# Shaping a minibinder for an MD-2-related lipid-recognition protein

The target is an MD-2-related lipid-recognition domain-containing protein from the obscura group of fruit flies, and the sequence used may be a single domain of it.

Target sequence: MKTTLLSTEFNYDGNYVEYFGLDPGKSKGVLGNLTKPMTKIFMDIRVVNEVMQRVVYKIDNFDGCAFLNNRVISRIFSRWYEAIVGNTTHFKCPVRPGIYYLENGATTGLVSQYLPAGTFHVSVRVKPIYGGPFAIEIIWRYMRK

The starting binder has 63 residues and forms two helices: MTKKEKLEKVEKNFKENFDRLYKELKEEAAKTGKKTEEEAYKLALKFAKFFYDFYKSLVEDEN

Predicted structure:
């Protein structure tokens, strides 16, 4: 049985981010250019079964700073940390403007053994304001067969 | 793996994540004096349960 990453989609709000997407010339690199600080981070996470058109998992406004700012937590869940923020030395709130490189955003290793057969997507929206619009969004689409 | 076997693995991973989180958060609390052991326990449970709920939801979506 194998989980295949079908696509990755990157969306961003021009008010916070000048660019968020594939790093030109890199096969697995993601580049982000944050132009305003993010003092707080709230995350909306969704998993959708595309075959059944069903939301499998949903959390709104997860406190990303609680996760990022505790190094014990972020180290123990390093695969999630790497999927969301890449391989930066340490990514914590407040997040300063700057250029950020996310070396490996694939989450196939975390979900591959748990997905039933079918097509799924996982979306993460990163928001500077509780309940507000996202600054960036990543959507990973998977197939398990 | 059957759905039952996947759920058993998710449960096992929850216990392992909790035990490791609690051990390391408790050690951090003792070193810094910034948290009680009870606060370390609650925090370990919160994050271990978050990841448990995520993976359990994936497995339970199976027909």
């Amino acid at each position: 049985m194998k989980t295949t990453l079908l696509s990755t989609e990157f969306n961003y709000d021009g008010n916070y981010v000048e660019y968020f997407g594939l790093d030109p010339g890199k096969s697995k690199g993601v580049l982000g250019n944050l132009t305003k600080p993010m003092t707080k981070i709230f995350m909306d996470i969704r998993v959708v079964n595309e075959v059944m058109q069903r939301v499998v998992y949903k959390i709104d406004n997860f406190d990303g700073c609680a996760f990022l700012n505790n190094r014990v937590i972020s180290r123990i869940f390093s695969r999630w940390y790497e999927a969301i923020v890449g391989n930066t030395t340490h990514f914590k709130c407040p997040v300063r403007p700057g250029i950020y490189y996310l070396e490996n955003g694939a989450t196939t290793g975390l979900v591959s053994q748990y997905l039933p057969a079918g097509t799924f997507h996982v979306s993460v929206r990163v928001k500077p304001i509780y309940g507000g619009p996202f600054a960036i969004e990543i959507i990973w689409r998977y197939m398990r067969k | 793996m059957t759905k039952k076997e996947k759920l058993e693995k998710v449960e096992k991973n929850f216990k392992e994540n909790f035990d490791r989180l609690y051990k390391e958060l408790k050690e951090e609390a003792a070193k810094t004096g910034k948290k009680t052991e009870e606060e370390a326990y609650k925090l370990a449970l919160k994050f271990a349960k978050f990841f448990y709920d995520f993976y359990k939801s994936l497995v339970e979506d199976e027909n």

The site is largely hydrophobic. On the target, a helical region presents Val72, Ile73, Ile76, Phe77 and Trp80, strands supply Val47, Tyr57 and Phe62, and a loop runs from Leu110 to Pro116. Polar groups include Asn70, Arg54, Arg75 and Arg79.

Every structure and binding change here comes from a model's computation, and none is measured. Each candidate mutates the running best and is compared with it, beginning with the starting binder.

## Facing the target's helices

What happens if the binder's Arg20 goes to Glu in helix 1, Lys35 to Met in the connecting loop, and Val59 to Pro in helix 2? The trio is predicted to diminish binding. Arg20 lay against the target's Ile76, Lys35 grazed its Asn70 and Val59 met its Tyr114, but the model cannot place the new candidate reliably. Proline may disturb the helix, though no single mutation can be blamed yet.

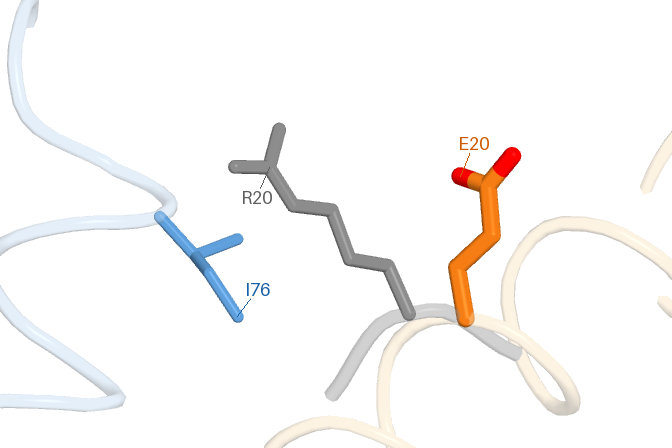
Arg20 to Glu, overlaid on the earlier pose beside the target's Ile76, with the old side chain gray, the new one orange and target residues blue. Here and below, any dashes link polar atoms that lie close in one sampled model; the text follows the consensus of the predictions, so the two can differ.

What does Arg20 to Glu do alone? It too is expected to hurt, and the binder's position is again uncertain. Arginine's long aliphatic stem may cover the target's Ile76 better than glutamate, which carries its charge closer to the backbone.

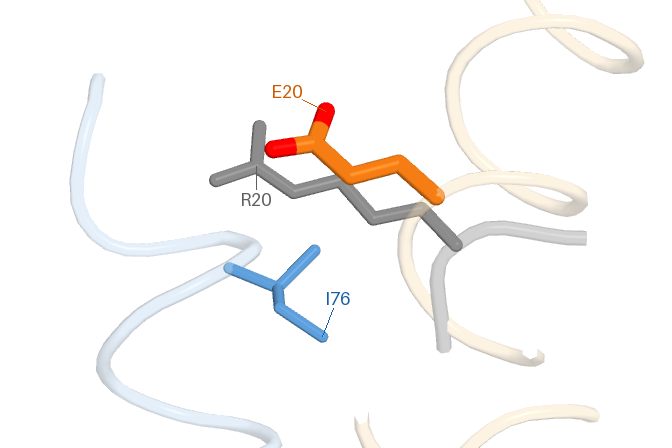
Arg20 to Glu near the target's Ile76.

How does Leu43 to Trp fare in helix 2? This candidate is less likely to bind, by the model. Leucine rested against the target's Ile73, whereas tryptophan yields no dependable arrangement. Its rigid double ring is probably too bulky here, so the starting binder remains the running best.

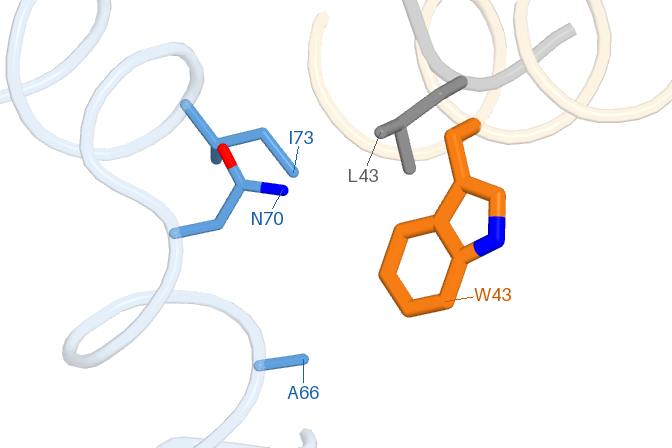
Leu43 to Trp with the target's Ala66, Asn70 and Ile73.

## The middle of helix 2

What follows from Phe51 to Leu? The mutation is predicted to boost binding, and it is carried forward. Leucine keeps the target's Phe77 and Trp80 and trades its Phe67 for Ile76. The binder's Phe50 gains the target's Tyr57 and Phe77, while helix 1 gives up some contact with Ile76 and Phe77. A smaller hydrophobic side chain may let helix 2 settle more closely among the target's rings.

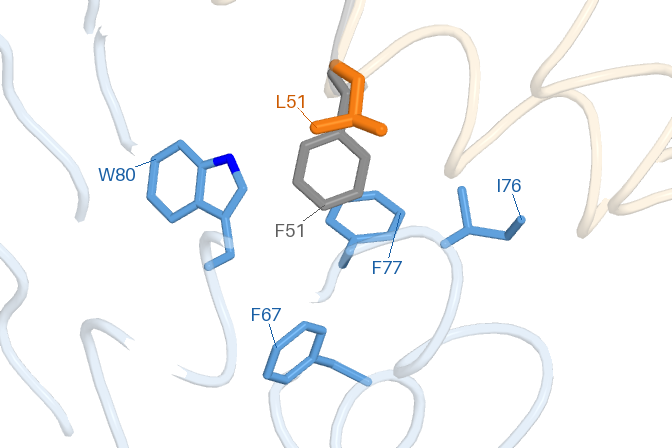
Phe51 to Leu among the target's Phe67, Ile76, Phe77 and Trp80.

What about Glu24 to Ile in helix 1, together with Phe47 to Met in helix 2? The pair is expected to hurt badly, and no trustworthy complex emerges. Glu24 touched the target's Val72 and formed a salt bridge with its Arg75, which isoleucine cannot do. Phe47 sat among the target's Phe62, Ala66, Ile73 and Phe77. Either loss could matter.

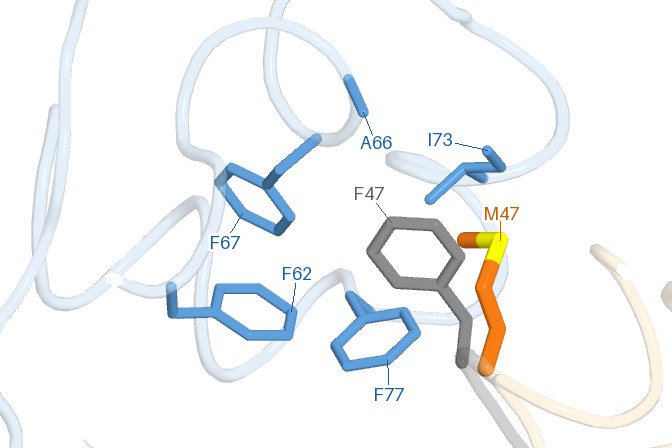
Phe47 to Met, overlaid on the earlier pose, with the target's Phe62, Ala66, Phe67, Ile73 and Phe77.

Suppose Leu51 goes to Val and Phe54 to Trp? Binding is predicted to diminish sharply, with the docking left in doubt. Leu51 reached the target's Ile76, Phe77 and Trp80, and Phe54 reached its Val47, Tyr57 and Trp80. Valine is shorter and less suited to helices, while tryptophan needs more room, and this candidate cannot separate the two effects.

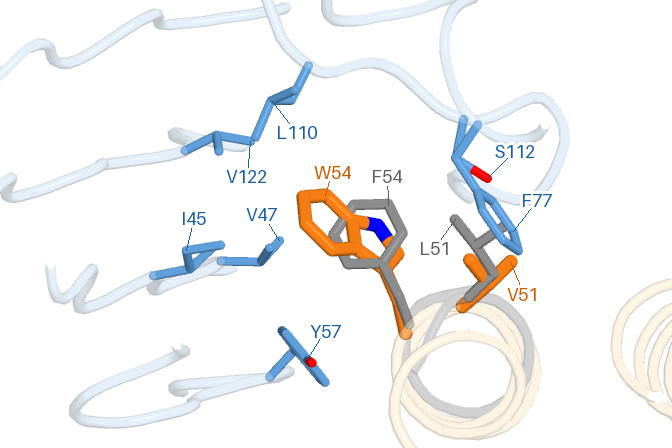
Leu51 to Val and Phe54 to Trp, with target residues including Val47, Tyr57, Phe77 and Leu110.

And Phe47 to Met by itself? By the model, this candidate is far less likely to bind, and it finds no convincing fit. The mutation therefore suffices for a large predicted loss even with Glu24 intact. Methionine is hydrophobic, but its flexible chain probably cannot replace a flat ring between the target's Phe62 and Phe77. The Leu51 design stays the running best.

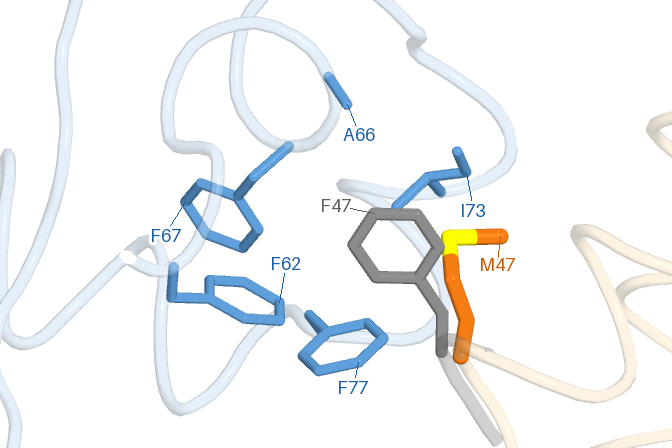
Phe47 to Met alone, overlaid on the earlier pose, amid the target's Phe62, Ala66, Phe67, Ile73 and Phe77.

## The edges of the site

What comes of Glu28 to Gln in helix 1 with Tyr55 to Glu in helix 2? Together they are expected to help, and both join the running best. Position 28 still hydrogen bonds to the target's Asn70, and position 55 still lies against its Tyr114. These unchanged contacts do not explain the gain, and neither mutation can claim it alone.

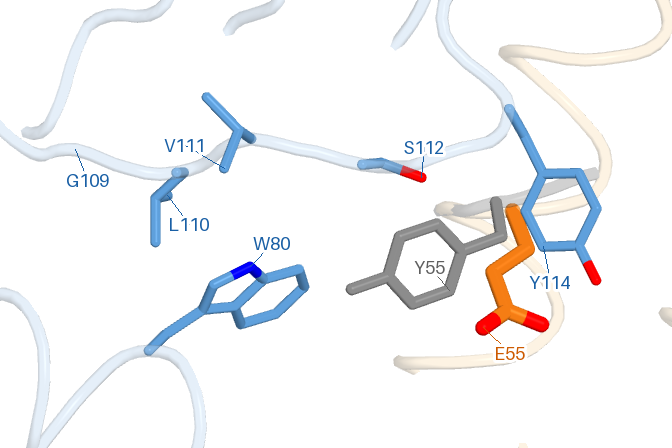
Tyr55 to Glu beside the target's Trp80 and loop residues including Leu110, Ser112 and Tyr114.

How about Glu62 to Leu, in the tail after helix 2? The model predicts that it greatly diminishes binding. Both side chains only brush the target's Pro116, but elsewhere the binder's Asn17 loses the target's Ile76 and its Ser57 loses Val56. Leucine gains no real hydrophobic contact and may shift the binder, although the local picture hardly accounts for so large an effect.

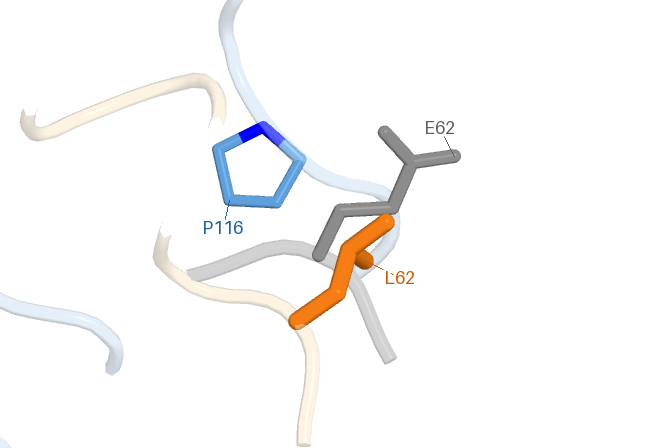
Glu62 to Leu next to the target's Pro116.

## The hydrophobic face of both helices

What if Leu25 goes to Phe in helix 1 and Phe54 to Tyr in helix 2? This candidate is much less likely to bind, by the model, which cannot settle on a placement. Leu25 fitted against the target's Val72 and Ile73, where a ring might crowd. Tyrosine could bury a hydroxyl near the target's Val47, Tyr57 and Trp80. Either might be responsible.

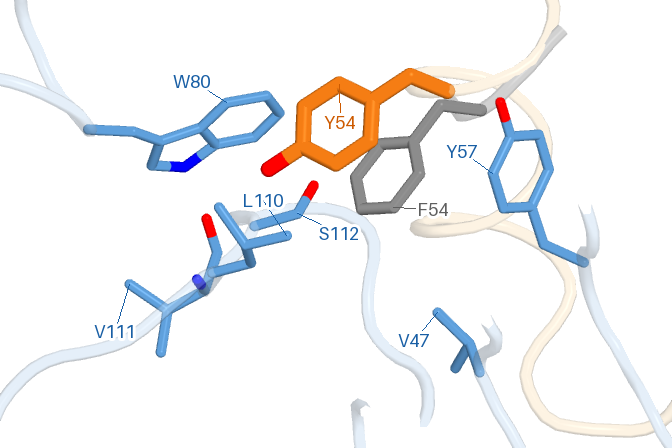
Phe54 to Tyr, overlaid on the earlier pose, with target residues including Val47, Tyr57 and Trp80.

What does Phe47 to Tyr do? Predicted binding is about unchanged, so the running best keeps phenylalanine. Tyrosine holds the target's Phe62, Ile73 and Phe77 but loses Ala66. The binder's Phe54 trades the target's Val47 for Ser112, and its Phe50 loses Tyr57. Set beside methionine, this suggests that the aromatic ring is what counts at position 47.

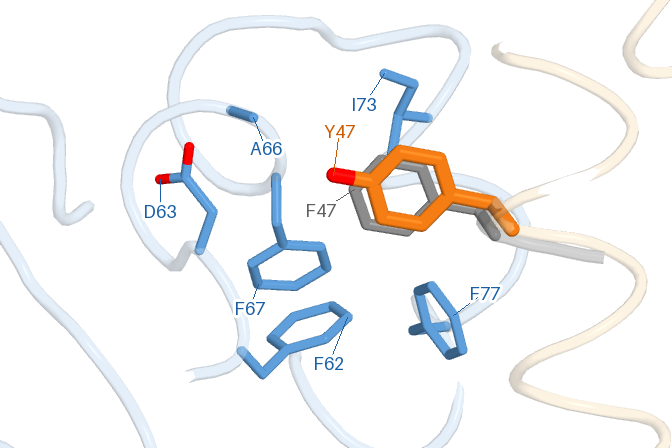
Phe47 to Tyr with target residues including Phe62, Ala66, Ile73 and Phe77.

Where does Leu25 to Lys lead? It is expected to hurt severely, leaving the binder without a reliable position. Leucine covered the target's Val72 and Ile73. Lysine brings a charge to that greasy patch, and its proximity to the target's Arg75 may add repulsion.

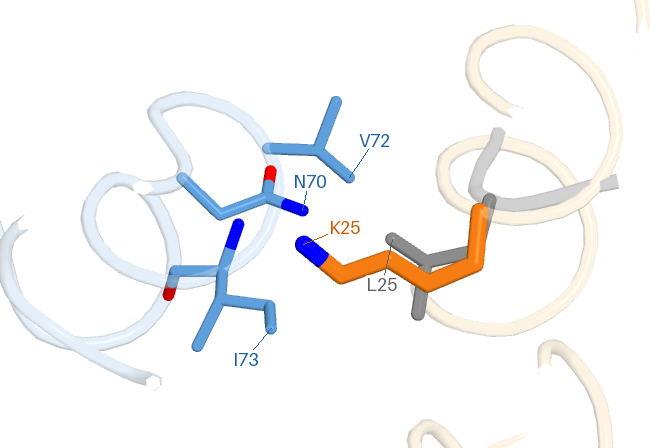
Leu25 to Lys, overlaid on the earlier pose, near the target's Asn70, Val72 and Ile73.

What is the effect of Ser57 to Ala in helix 2? The candidate is about as likely to bind as before, by the model, and is not kept. Both small side chains sit against the target's Val56 and Tyr57, so serine's hydroxyl seems dispensable.

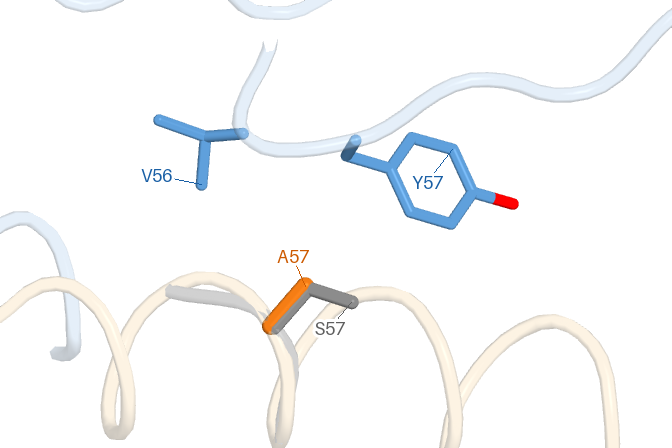
Ser57 to Ala against the target's Val56 and Tyr57.

What happens with Phe54 to Trp on its own? It is expected neither to help nor to hurt, and Phe54 stays. Tryptophan retains the target's Val47, Tyr57 and Trp80 and adds Leu110 and Ser112, so more contact need not mean better predicted binding. Its tolerance here casts suspicion on Val51 in the earlier pair, though the combination or the different background could also matter.

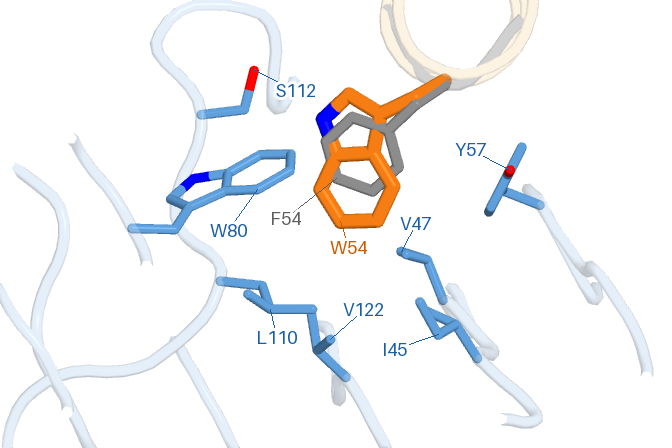
Phe54 to Trp with target residues including Val47, Tyr57, Trp80, Leu110 and Ser112.

## Around the target's Tyr114 loop

How does Lys9 to Leu, early in helix 1, turn out? Binding is predicted to hold roughly steady, and the running best is unchanged. Lysine skimmed the target's Tyr114, and leucine meets it more fully. Other binder side chains already surround that ring, so another may add little.

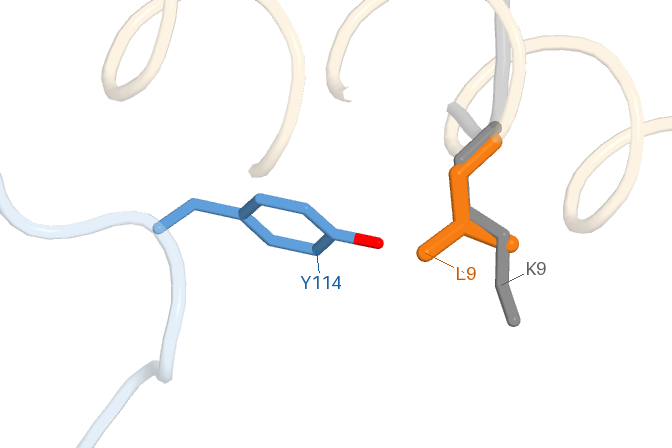
Lys9 to Leu beside the target's Tyr114.

What about Lys6 to Met in helix 1, Leu58 to Ala in helix 2 and Glu62 to His in the tail? The three are predicted to boost binding and are carried forward. Met6 keeps the contact with the target's Tyr114, and Ala58 keeps Tyr114 and Leu115 while releasing Val47. His62 lies against the target's Pro116 and hydrogen bonds to the backbone of Tyr114, a bond leucine's side chain could not offer. The binder's Phe54 also gains the target's Leu110, Val111 and Ser112. Alanine may let the loop approach more closely, but the credit belongs to the set.

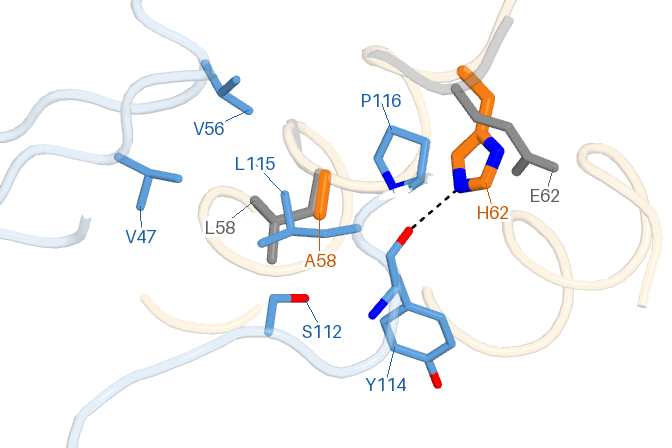
Leu58 to Ala and Glu62 to His, with target residues including Val47, Tyr114, Leu115 and Pro116.

What results from Val10 to Met and Gln28 to Val in helix 1, with Glu55 to Tyr in helix 2? The combination is expected to hurt greatly and is dropped. Met10 still meets the target's Tyr114, but Val28 loses the hydrogen bond to its Asn70. In the running best, Glu55 forms a salt bridge with the target's Arg79; tyrosine gives that up, keeping Tyr114 and adding Trp80. Three other binder–target links also vanish: Asn13 with Tyr114, Asn17 with Ile76, and Glu24 with Arg75. The lost polar bonds plausibly explain the decline, though no mutation is isolated.

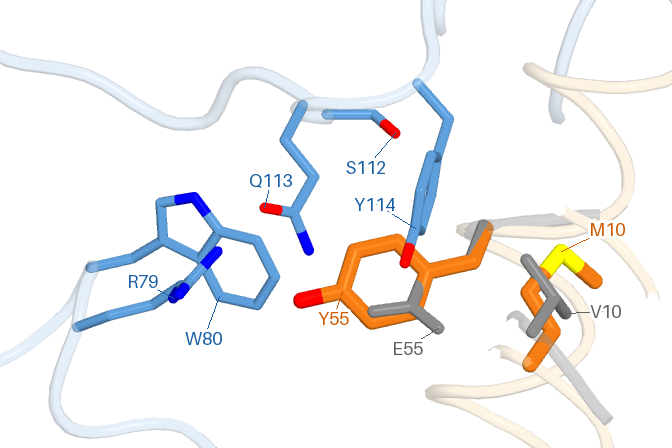
Glu55 to Tyr and Val10 to Met, with target residues including Arg79, Trp80 and Tyr114.

## The whole interface

The overall best carries Lys6 to Met, Glu28 to Gln, Phe51 to Leu, Tyr55 to Glu, Leu58 to Ala and Glu62 to His. By the model, it is far more likely to bind than the starting binder, and its interface is predicted with confidence.

Its sequence is: MTKKEMLEKVEKNFKENFDRLYKELKEQAAKTGKKTEEEAYKLALKFAKFLYDFEKSAVEDHN

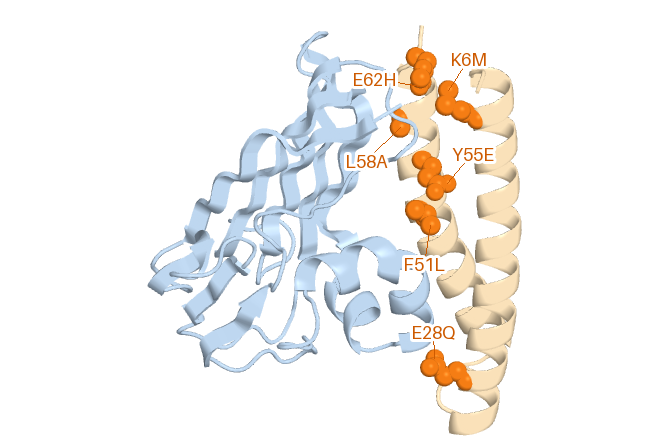
The final complex, with the target pale blue, the binder pale orange and side chains that differ from the start as orange spheres.

## What this target wants

The predictions favor a hydrophobic core on the binder's helix 2. Position 47 needs an aromatic ring, Phe or Tyr, against the target's Phe62 and Phe77. Phe50 spreads across the same region, though it is never varied here. Position 54 accepts Phe or Trp, position 51 prefers Leu to Phe, and position 57 takes Ser or Ala. On helix 1, Leu25 covers the target's Val72 and Ile73.

Around that core, the favored design has polar partners: the binder's Glu24, Glu55 and Asp61 pair with the target's Arg75, Arg79 and Arg54, while its Gln28 bonds to Asn70 and its Asn13 and His62 bond to Tyr114. These, like Met6 and Ala58, are supported as parts of a set.

The predictions argue against Glu at binder position 20, Lys at 25, Trp at 43, Met at 47 and Leu at 62. More broadly, they give no reward for simply adding bulk or replacing polar edge residues with greasy ones.